Designing a minibinder against a DUF937 domain protein

A lone histidine, the only one in the target sequence, stood at the edge of a site rich in leucine, valine and glutamine. The target was a DUF937 domain-containing protein from Paracoccaceae, and the binder was an 88-residue, three-helix minibinder. All structures and changes in binding described here were computed, not measured.

Target sequence: MGLLDGILGGIVGAGAARVIEQVLQNNGGVQGLLQNFERNGLGGIAQSWVGNGQNQTVTPEQVQQALGPEALNNLAATTGLDPQALLAQLAQHLPGAVDGMTPGGRMPS

Starting binder: SMKKEVEKTEKEFLKIEGIFESIEDSISKKSAKLIKKLISNIKKFFKKIYKKLKKGEISDLEKDFKKLQIAFGVLLLILGDEIKKLLQ

Predicted starting complex, target first:
């Protein structure tokens, strides 16, 4: 169903924009978030999201390490969800969201 | 205006709530529970925001609306993933 696929893409895209943009704003944008991954030994994974190649996956634990406890606790308080459910969602959607925010492998100003 | 943005978001939310209700019995019980909790919290945010709009208390309204948008975003991610599973 081509129409349902388009609606699905719109739903997921709108969700990622709302959540991931907030995460980025609190971490100094895409560059700041990538620096946090670098500091935690995960720079290769994060750089793959900006590059022109295949996006590497990330685990909830790796997201937790890069995001830190304050940002995670704020998301939990806002959504009412436990942190593990939030980490699972972030791990699944962060690579595609960063990739979508860096078209052509370019960092946003 | 902020009032128009809130009303537009509520229209979108009501459509999404309807989609969830139509597929609730077809998705995992874990995901349905999370979505229900998010819907409840988003409704609480809407009540708080409309109360502030009625009273003219604009200073905190943007903060509450941002929180609503985040909760709505997580709802959309979970629901979207469940819809993807249903489409095979």
């Amino acid at each position: 169903m081509g129409l349902l696929d388009g609606i699905l893409g719109g739903i997921v895209g709108a969700g990622a924009a709302r959540v991931i943009e907030q995460v980025l704003q609190n971490n100094g944008g895409v560059q700041g978030l990538l620096q946090n991954f670098e500091r935690n030994g995960l720079g290769g994974i994060a750089q793959s999201w900006v590059g022109n190649g295949q996006n590497q996956t990330v685990t909830p634990e790796q997201v937790q390490q890069a995001l830190g406890p304050e940002a995670l606790n704020n998301l939990a308080a806002t959504t009412g969800l436990d942190p593990q459910a939030l980490l699972a969602q972030l791990a699944q959607h962060l690579p595609g969201a960063v990739d979508g925010m860096t078209p052509g492998g370019r960092m946003p100003s | 205006s902020m009032k128009k943005e809130v009303e537009k978001t509520e229209k979108e939310f009501l459509k999404i709530e309807g989609i969830f209700e139509s597929i609730e019995d077809s998705i995992s019980k874990k995901s349905a529970k999370l979505i229900k909790k998010l819907i409840s919290n988003i409704k609480k945010f809407f009540k708080k925001i409309y109360k502030k709009l009625k009273k003219g208390e604009i200073s905190d309204l943007e903060k509450d609306f941002k929180k609503l948008q985040i909760a709505f975003g997580v709802l959309l991610l979970i629901l979207g993933d469940e819809i993807k599973k249903l489409l095979q």

In the starting model, the binder's third helix supplied most of the interface, with its Asp81 hydrogen-bonded to that target histidine, His93. The second helix lay against target Thr79, Gly80 and Leu81, and the first reached target Ile11 and Arg18. Each mutant was made from the best design so far, called the template, and compared with it.

1. Changing leucine 34 to arginine, lysine 66 to isoleucine and leucine 77 to isoleucine decreased predicted affinity. Binder Arg34 kept target Leu81 but lost Ala85, and position 66 now only grazed target Gln22. Binder Ile77, branched closer to the backbone than leucine, exchanged target Val12 and Val19 for Gln89. Any of these packing changes could have mattered.

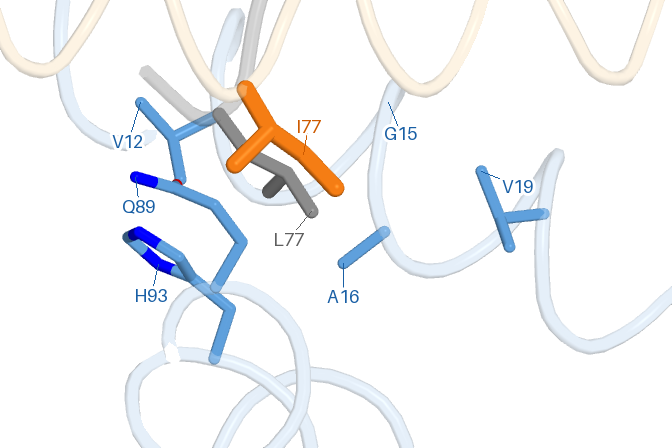
Leucine 77 to isoleucine near target Val12, Val19, Gln89 and His93, with the old side chain gray, the new one orange and target residues blue. Each close-up shows one of several predicted models, with close polar atoms joined by dashes; the text counts only contacts that most of the models share.

2. Isoleucine 83 to tryptophan, late in the third helix, was predicted to bind more tightly. Isoleucine had touched target Leu8, whereas the broad indole ring also reached Leu4, probably burying more nonpolar surface. The binder shifted, giving up its links to target Arg18 and bringing its own Phe45 onto target Thr78. This mutant became the template.

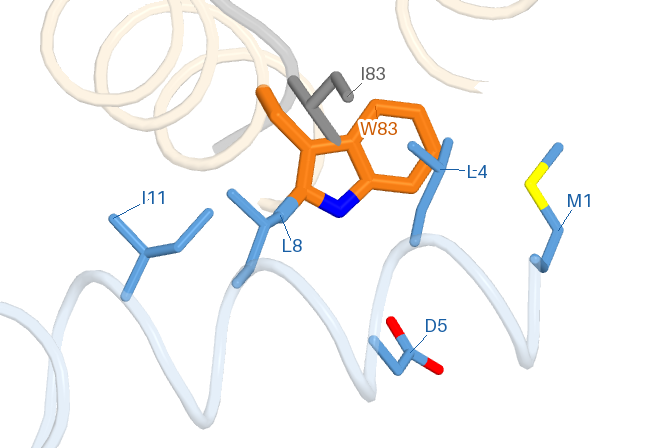
Isoleucine 83 to tryptophan, with target Leu4, Asp5 and Leu8.

3. Phenylalanine 45 to glutamate with tryptophan 83 to isoleucine came out far behind in the prediction. The second-helix phenylalanine had rested on target Thr78, but glutamate found no lasting partner. Isoleucine lost target Leu4, and the binder moved. Undoing the previous gain probably explained part of the loss.

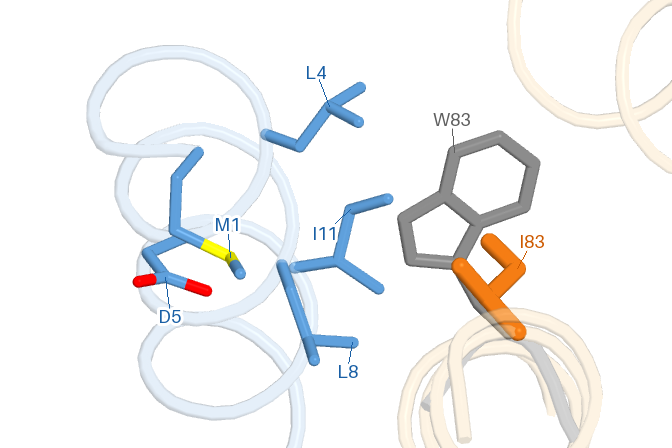
Tryptophan 83 to isoleucine beside target Leu4, Leu8 and Ile11.

4. The mutant combining lysine 66 to threonine, leucine 77 to valine and aspartate 81 to histidine was predicted to bind far worse. In the template, binder Lys66 met target Gln25, the leucine lay against target Val19 and His93, and the aspartate hydrogen-bonded to target Gln92 and His93. The mutant could not be placed reliably, so which contacts failed was unknown.

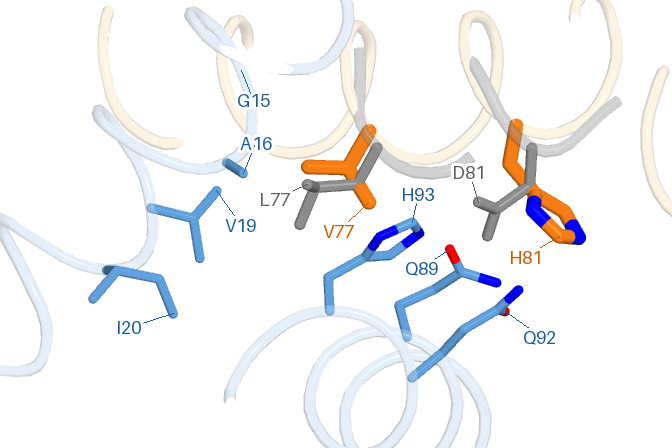
Leucine 77 to valine and aspartate 81 to histidine, with target Val19, Gln92 and His93.

5. Leucine 38 to methionine together with lysine 84 to arginine sharply decreased predicted affinity. Binder Leu38 had nestled against target Thr79 and Leu81, while the lysine only brushed target Val12. No dependable arrangement emerged for the mutant. Flexible methionine may have fitted less well than leucine, but the pair did not isolate that effect.

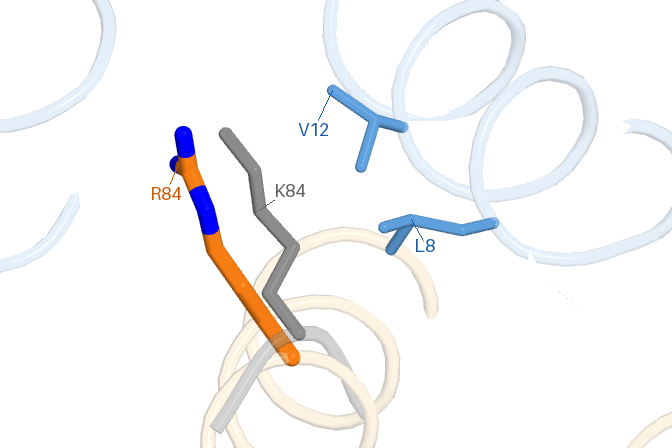
Lysine 84 to arginine near target Leu8 and Val12.

6. Leucine 77 to histidine plus isoleucine 78 to serine was predicted to be strongly deleterious. These third-helix neighbours had covered target Val19, His93 and Gln89 between them. Polar replacements plausibly removed useful hydrophobic packing, although the modelled complex was too uncertain to show their contacts.

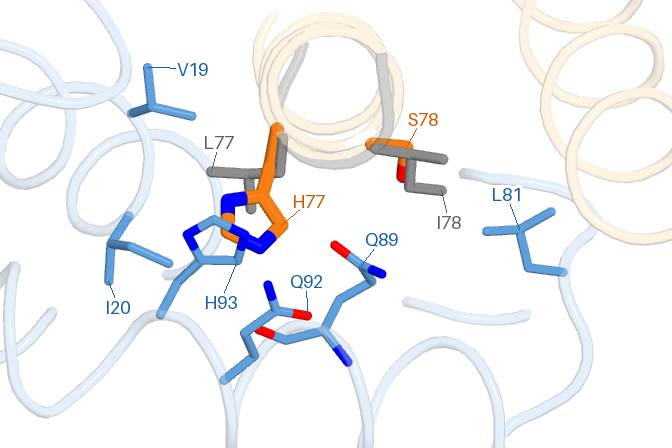
Leucine 77 to histidine and isoleucine 78 to serine, overlaid on the template's pose, with target Val19, Gln89 and His93.

7. With valine 74 to isoleucine, isoleucine 78 to asparagine and lysine 84 to leucine, the binder was predicted to bind much more weakly. Its Val74 had sat among target Val23, Thr79 and Leu86, and its Ile78 against target Gln89. Again there was no trustworthy placement. A polar residue at position 78 was a suspect shared with the previous mutant, though not a proven cause.

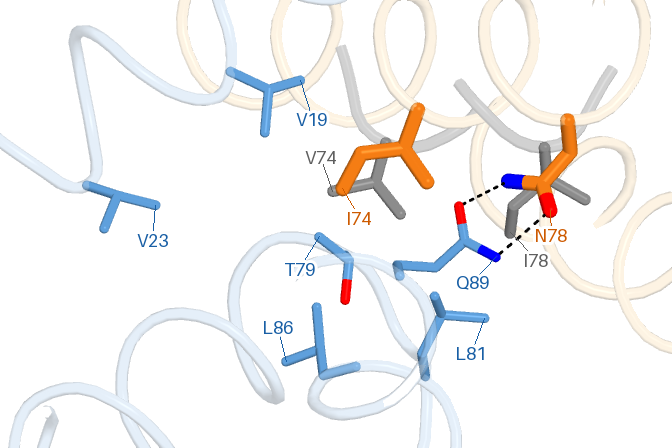
Valine 74 to isoleucine and isoleucine 78 to asparagine, with target Val23, Thr79, Leu86 and Gln89.

8. Leucine 34 to lysine, on its own, fell far behind in the prediction. This second-helix leucine had touched target Leu81 and Ala85. Lysine kept only the former, as arginine had earlier, and the binder shifted, lifting its Phe45 off target Thr78. A charged side chain seemed poorly suited to this nonpolar patch.

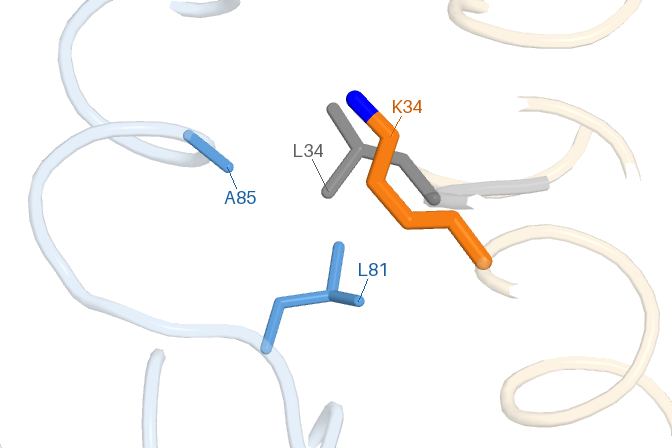
Leucine 34 to lysine beside target Leu81 and Ala85.

9. Leucine 76 to glutamine together with lysine 84 to arginine increased predicted affinity. Position 76 moved from target Ile7 to Val19. Where lysine had hardly reached target Val12, arginine lay against it and hydrogen-bonded to the backbone of target Leu8 and Ile11, a role suited to its donor-rich guanidinium group. The first helix also gained packing on target Ile7 and Leu8. Both substitutions entered the template. Since mutant 5 also carried this arginine, its effect either depended on context or was outweighed there by the methionine.

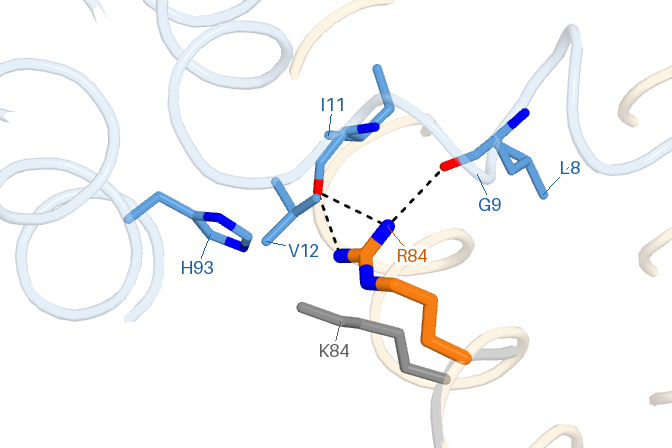
Lysine 84 to arginine, with target Leu8, Ile11 and Val12.

10. Asparagine 41 to methionine, lysine 66 to asparagine and tryptophan 83 to isoleucine gave a mutant predicted to bind far worse. Methionine traded a hydrogen bond to the backbone of target Thr79 for packing on that residue and Gly80. Position 66 lost target Gln25, position 83 lost target Leu4, and the binder shifted, shedding first-helix contacts with target Ile7 and Leu8. Removing the tryptophan was again a likely contributor.

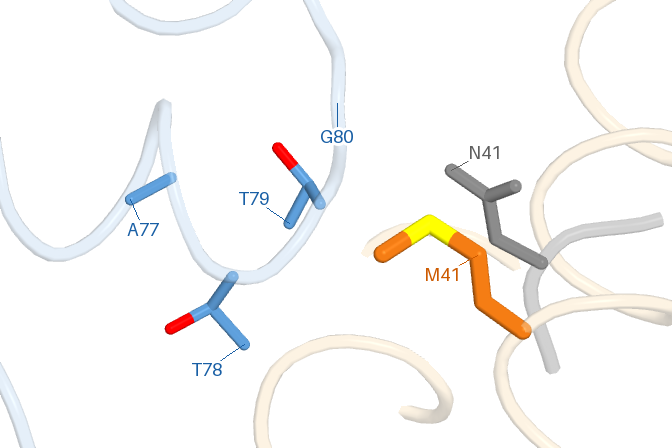
Asparagine 41 to methionine near target Thr78, Thr79 and Gly80.

11. Asparagine 41 to methionine, valine 74 to phenylalanine and isoleucine 78 to phenylalanine came out ahead in the prediction. Binder Phe74 kept valine's contacts with target Val23, Thr79 and Leu86 and extended to Leu75, Gln89 and Leu90, apparently filling a largely hydrophobic pocket. Binder Phe78 retained target Gln89 and added Leu81 and Ala85. Methionine again replaced the hydrogen bond to target Thr79 with packing. All three were carried forward, their separate shares unresolved.

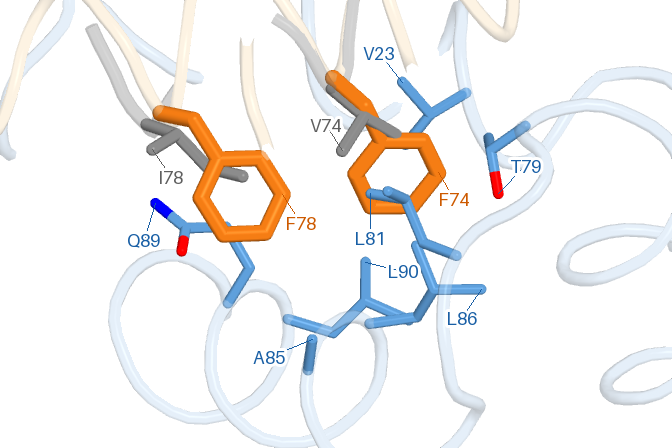
Valine 74 and isoleucine 78 to phenylalanine, with target Val23, Leu81, Ala85, Leu86 and Leu90.

12. Shortening glutamine 69 to asparagine greatly decreased predicted affinity. The third-helix glutamine had leaned on target Gln22, shared a backbone hydrogen bond with it and hydrogen-bonded to target Gln25. With asparagine the binder repositioned, and the residue merely skimmed target Ile7, Gly10 and Ile11. Despite the same amide group, the shorter side chain probably lacked the necessary reach.

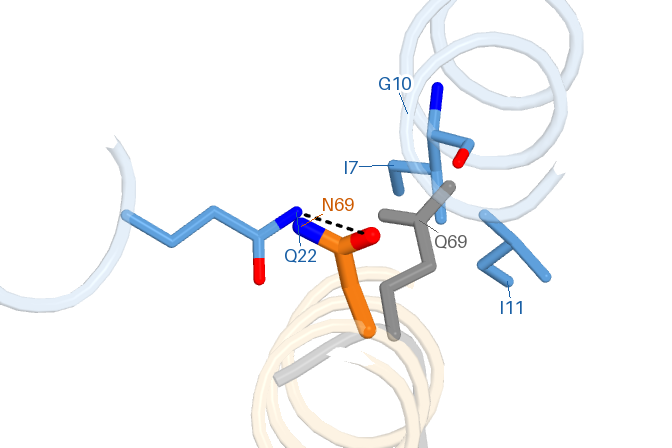
Glutamine 69 to asparagine, the old binder overlaid on the new pose, with target Ile7, Gly10, Ile11 and Gln22.

13. Lengthening aspartate 81 to glutamate was predicted to be highly deleterious. Aspartate had hydrogen-bonded to target Gln89, Gln92 and His93, whereas glutamate scarcely met Gln92. The backbone hydrogen bond between binder Leu77 and target Gln89 also disappeared. Charge was unchanged, suggesting that the exact position of the carboxylate mattered.

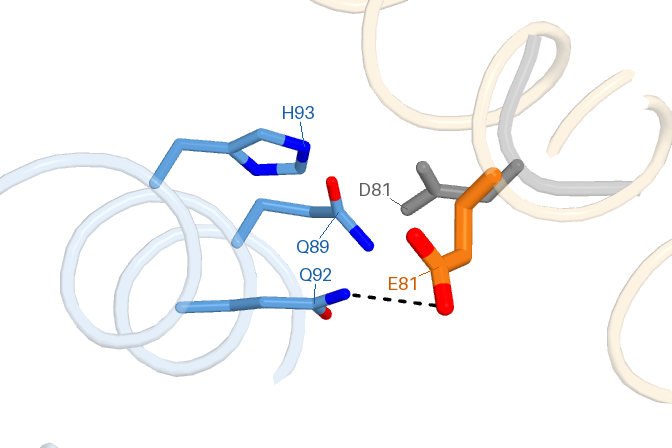
Aspartate 81 to glutamate beside target Gln89, Gln92 and His93.

14. Lysine 37 to arginine, in the second helix, was predicted to be neutral. Both side chains lay along target Gly80 and Leu81, and arginine added a hydrogen bond to the glycine's backbone. Such a bond may only repay the cost of displacing water. The template kept lysine.

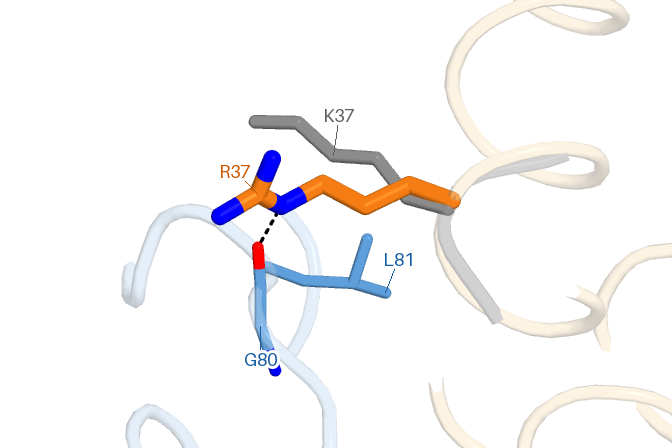
Lysine 37 to arginine, with target Gly80 and Leu81.

15. Trimming lysine 15 to alanine left predicted affinity about the same. This first-helix position lost most of its contact with target Ile7, and binder Lys66 lost target Asn26. Neither contact appeared to contribute much, and the substitution was not retained.

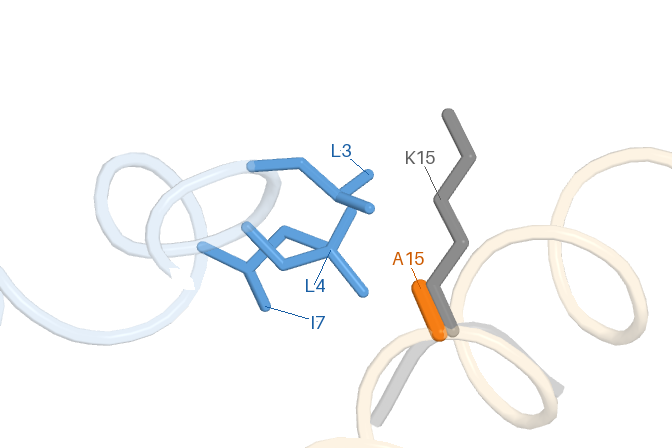
Lysine 15 to alanine near target Leu3, Leu4 and Ile7.

16. Leucine 77 to phenylalanine was predicted to bind far more weakly. Leucine had fitted among target Val19, Gln89 and His93. The rigid ring may have been too bulky for that space, but without a credible model of the complex, crowding remained an inference.

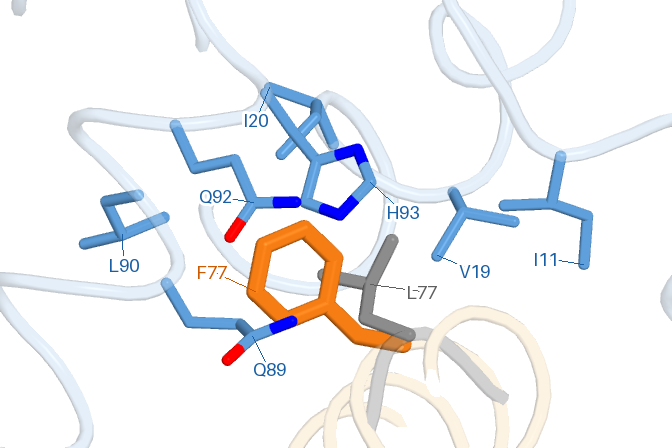
Leucine 77 to phenylalanine, overlaid on the template's pose, with target Val19, Gln89 and His93.

17. Phenylalanine 74 to methionine came out behind in the prediction. Methionine preserved contact with target Val23, Thr79, Leu86 and Gln89 but no longer reached Leu75 or Leu90. This single substitution supported the idea that the ring's size and shape helped fill the pocket.

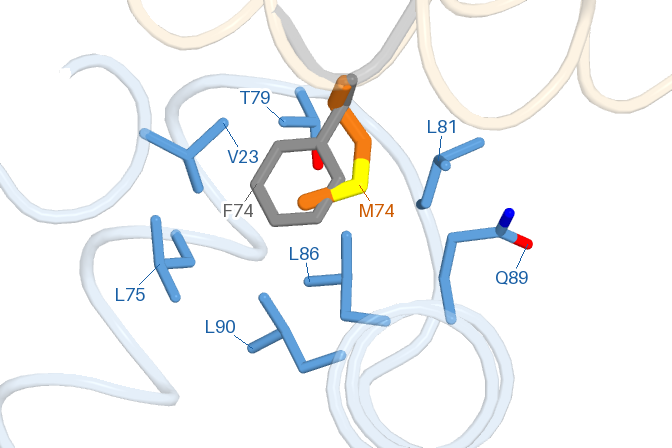
Phenylalanine 74 to methionine among target Val23, Leu75, Leu86 and Leu90.

18. Methionine 2 to leucine with lysine 66 to asparagine finished about level in the prediction. Position 2 had no persistent target contact in either form, while position 66 kept target Gln25 and lost Asn26. That contact again seemed dispensable, and the template stayed unchanged.

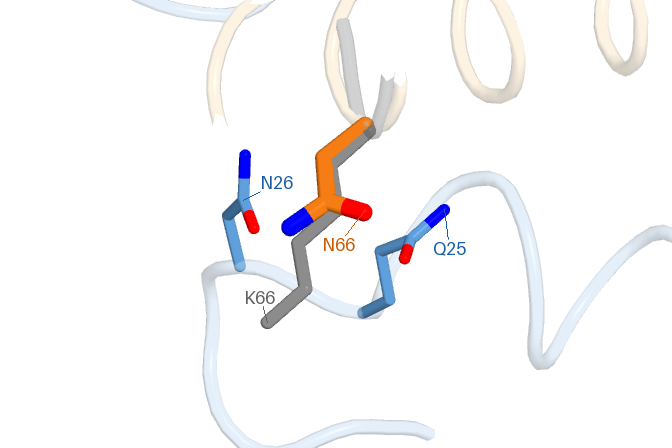
Lysine 66 to asparagine beside target Gln25 and Asn26.

The best design overall was mutant 11, predicted to bind far better than the starting binder. It had acquired Met41, Phe74, Gln76, Phe78, Trp83 and Arg84.

Final binder: SMKKEVEKTEKEFLKIEGIFESIEDSISKKSAKLIKKLISMIKKFFKKIYKKLKKGEISDLEKDFKKLQIAFGFLQLFLGDEWRKLLQ

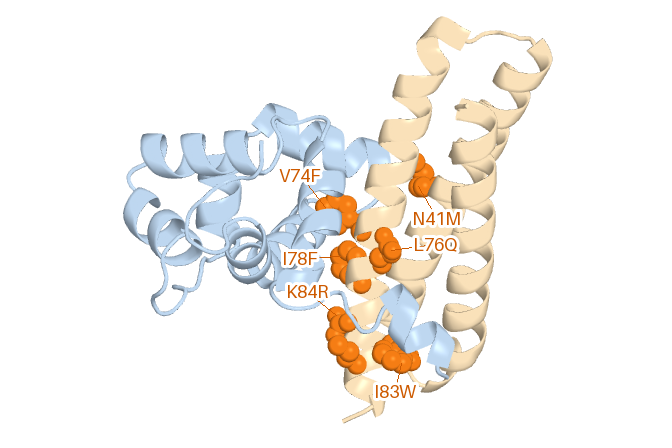
The final complex, with the target pale blue, the binder pale orange and side chains that differ from the start as orange spheres.

The predictions favored a binder whose third helix carried large hydrophobic groups where the target had room: Phe74 in the pocket lined by target Val23, Leu75, Leu86 and Leu90, and Trp83 beside target Leu4. They also favored polar side chains of a particular length, with binder Gln69 facing target Gln22 and Gln25, and binder Asp81 facing target Gln89, Gln92 and His93. Leucine was preferred at position 77, between target Val19 and His93, and at position 34, against target Leu81. Binder Met41, Gln76, Phe78 and the backbone-bonding Arg84 were supported only in combinations, while positions 2, 15, 37 and 66 each tolerated a change.

The substitutions to avoid, by these predictions, were a positive charge at position 34, an aromatic ring at 77, smaller side chains at 74 or 83, and even the seemingly conservative shortening of 69 or lengthening of 81.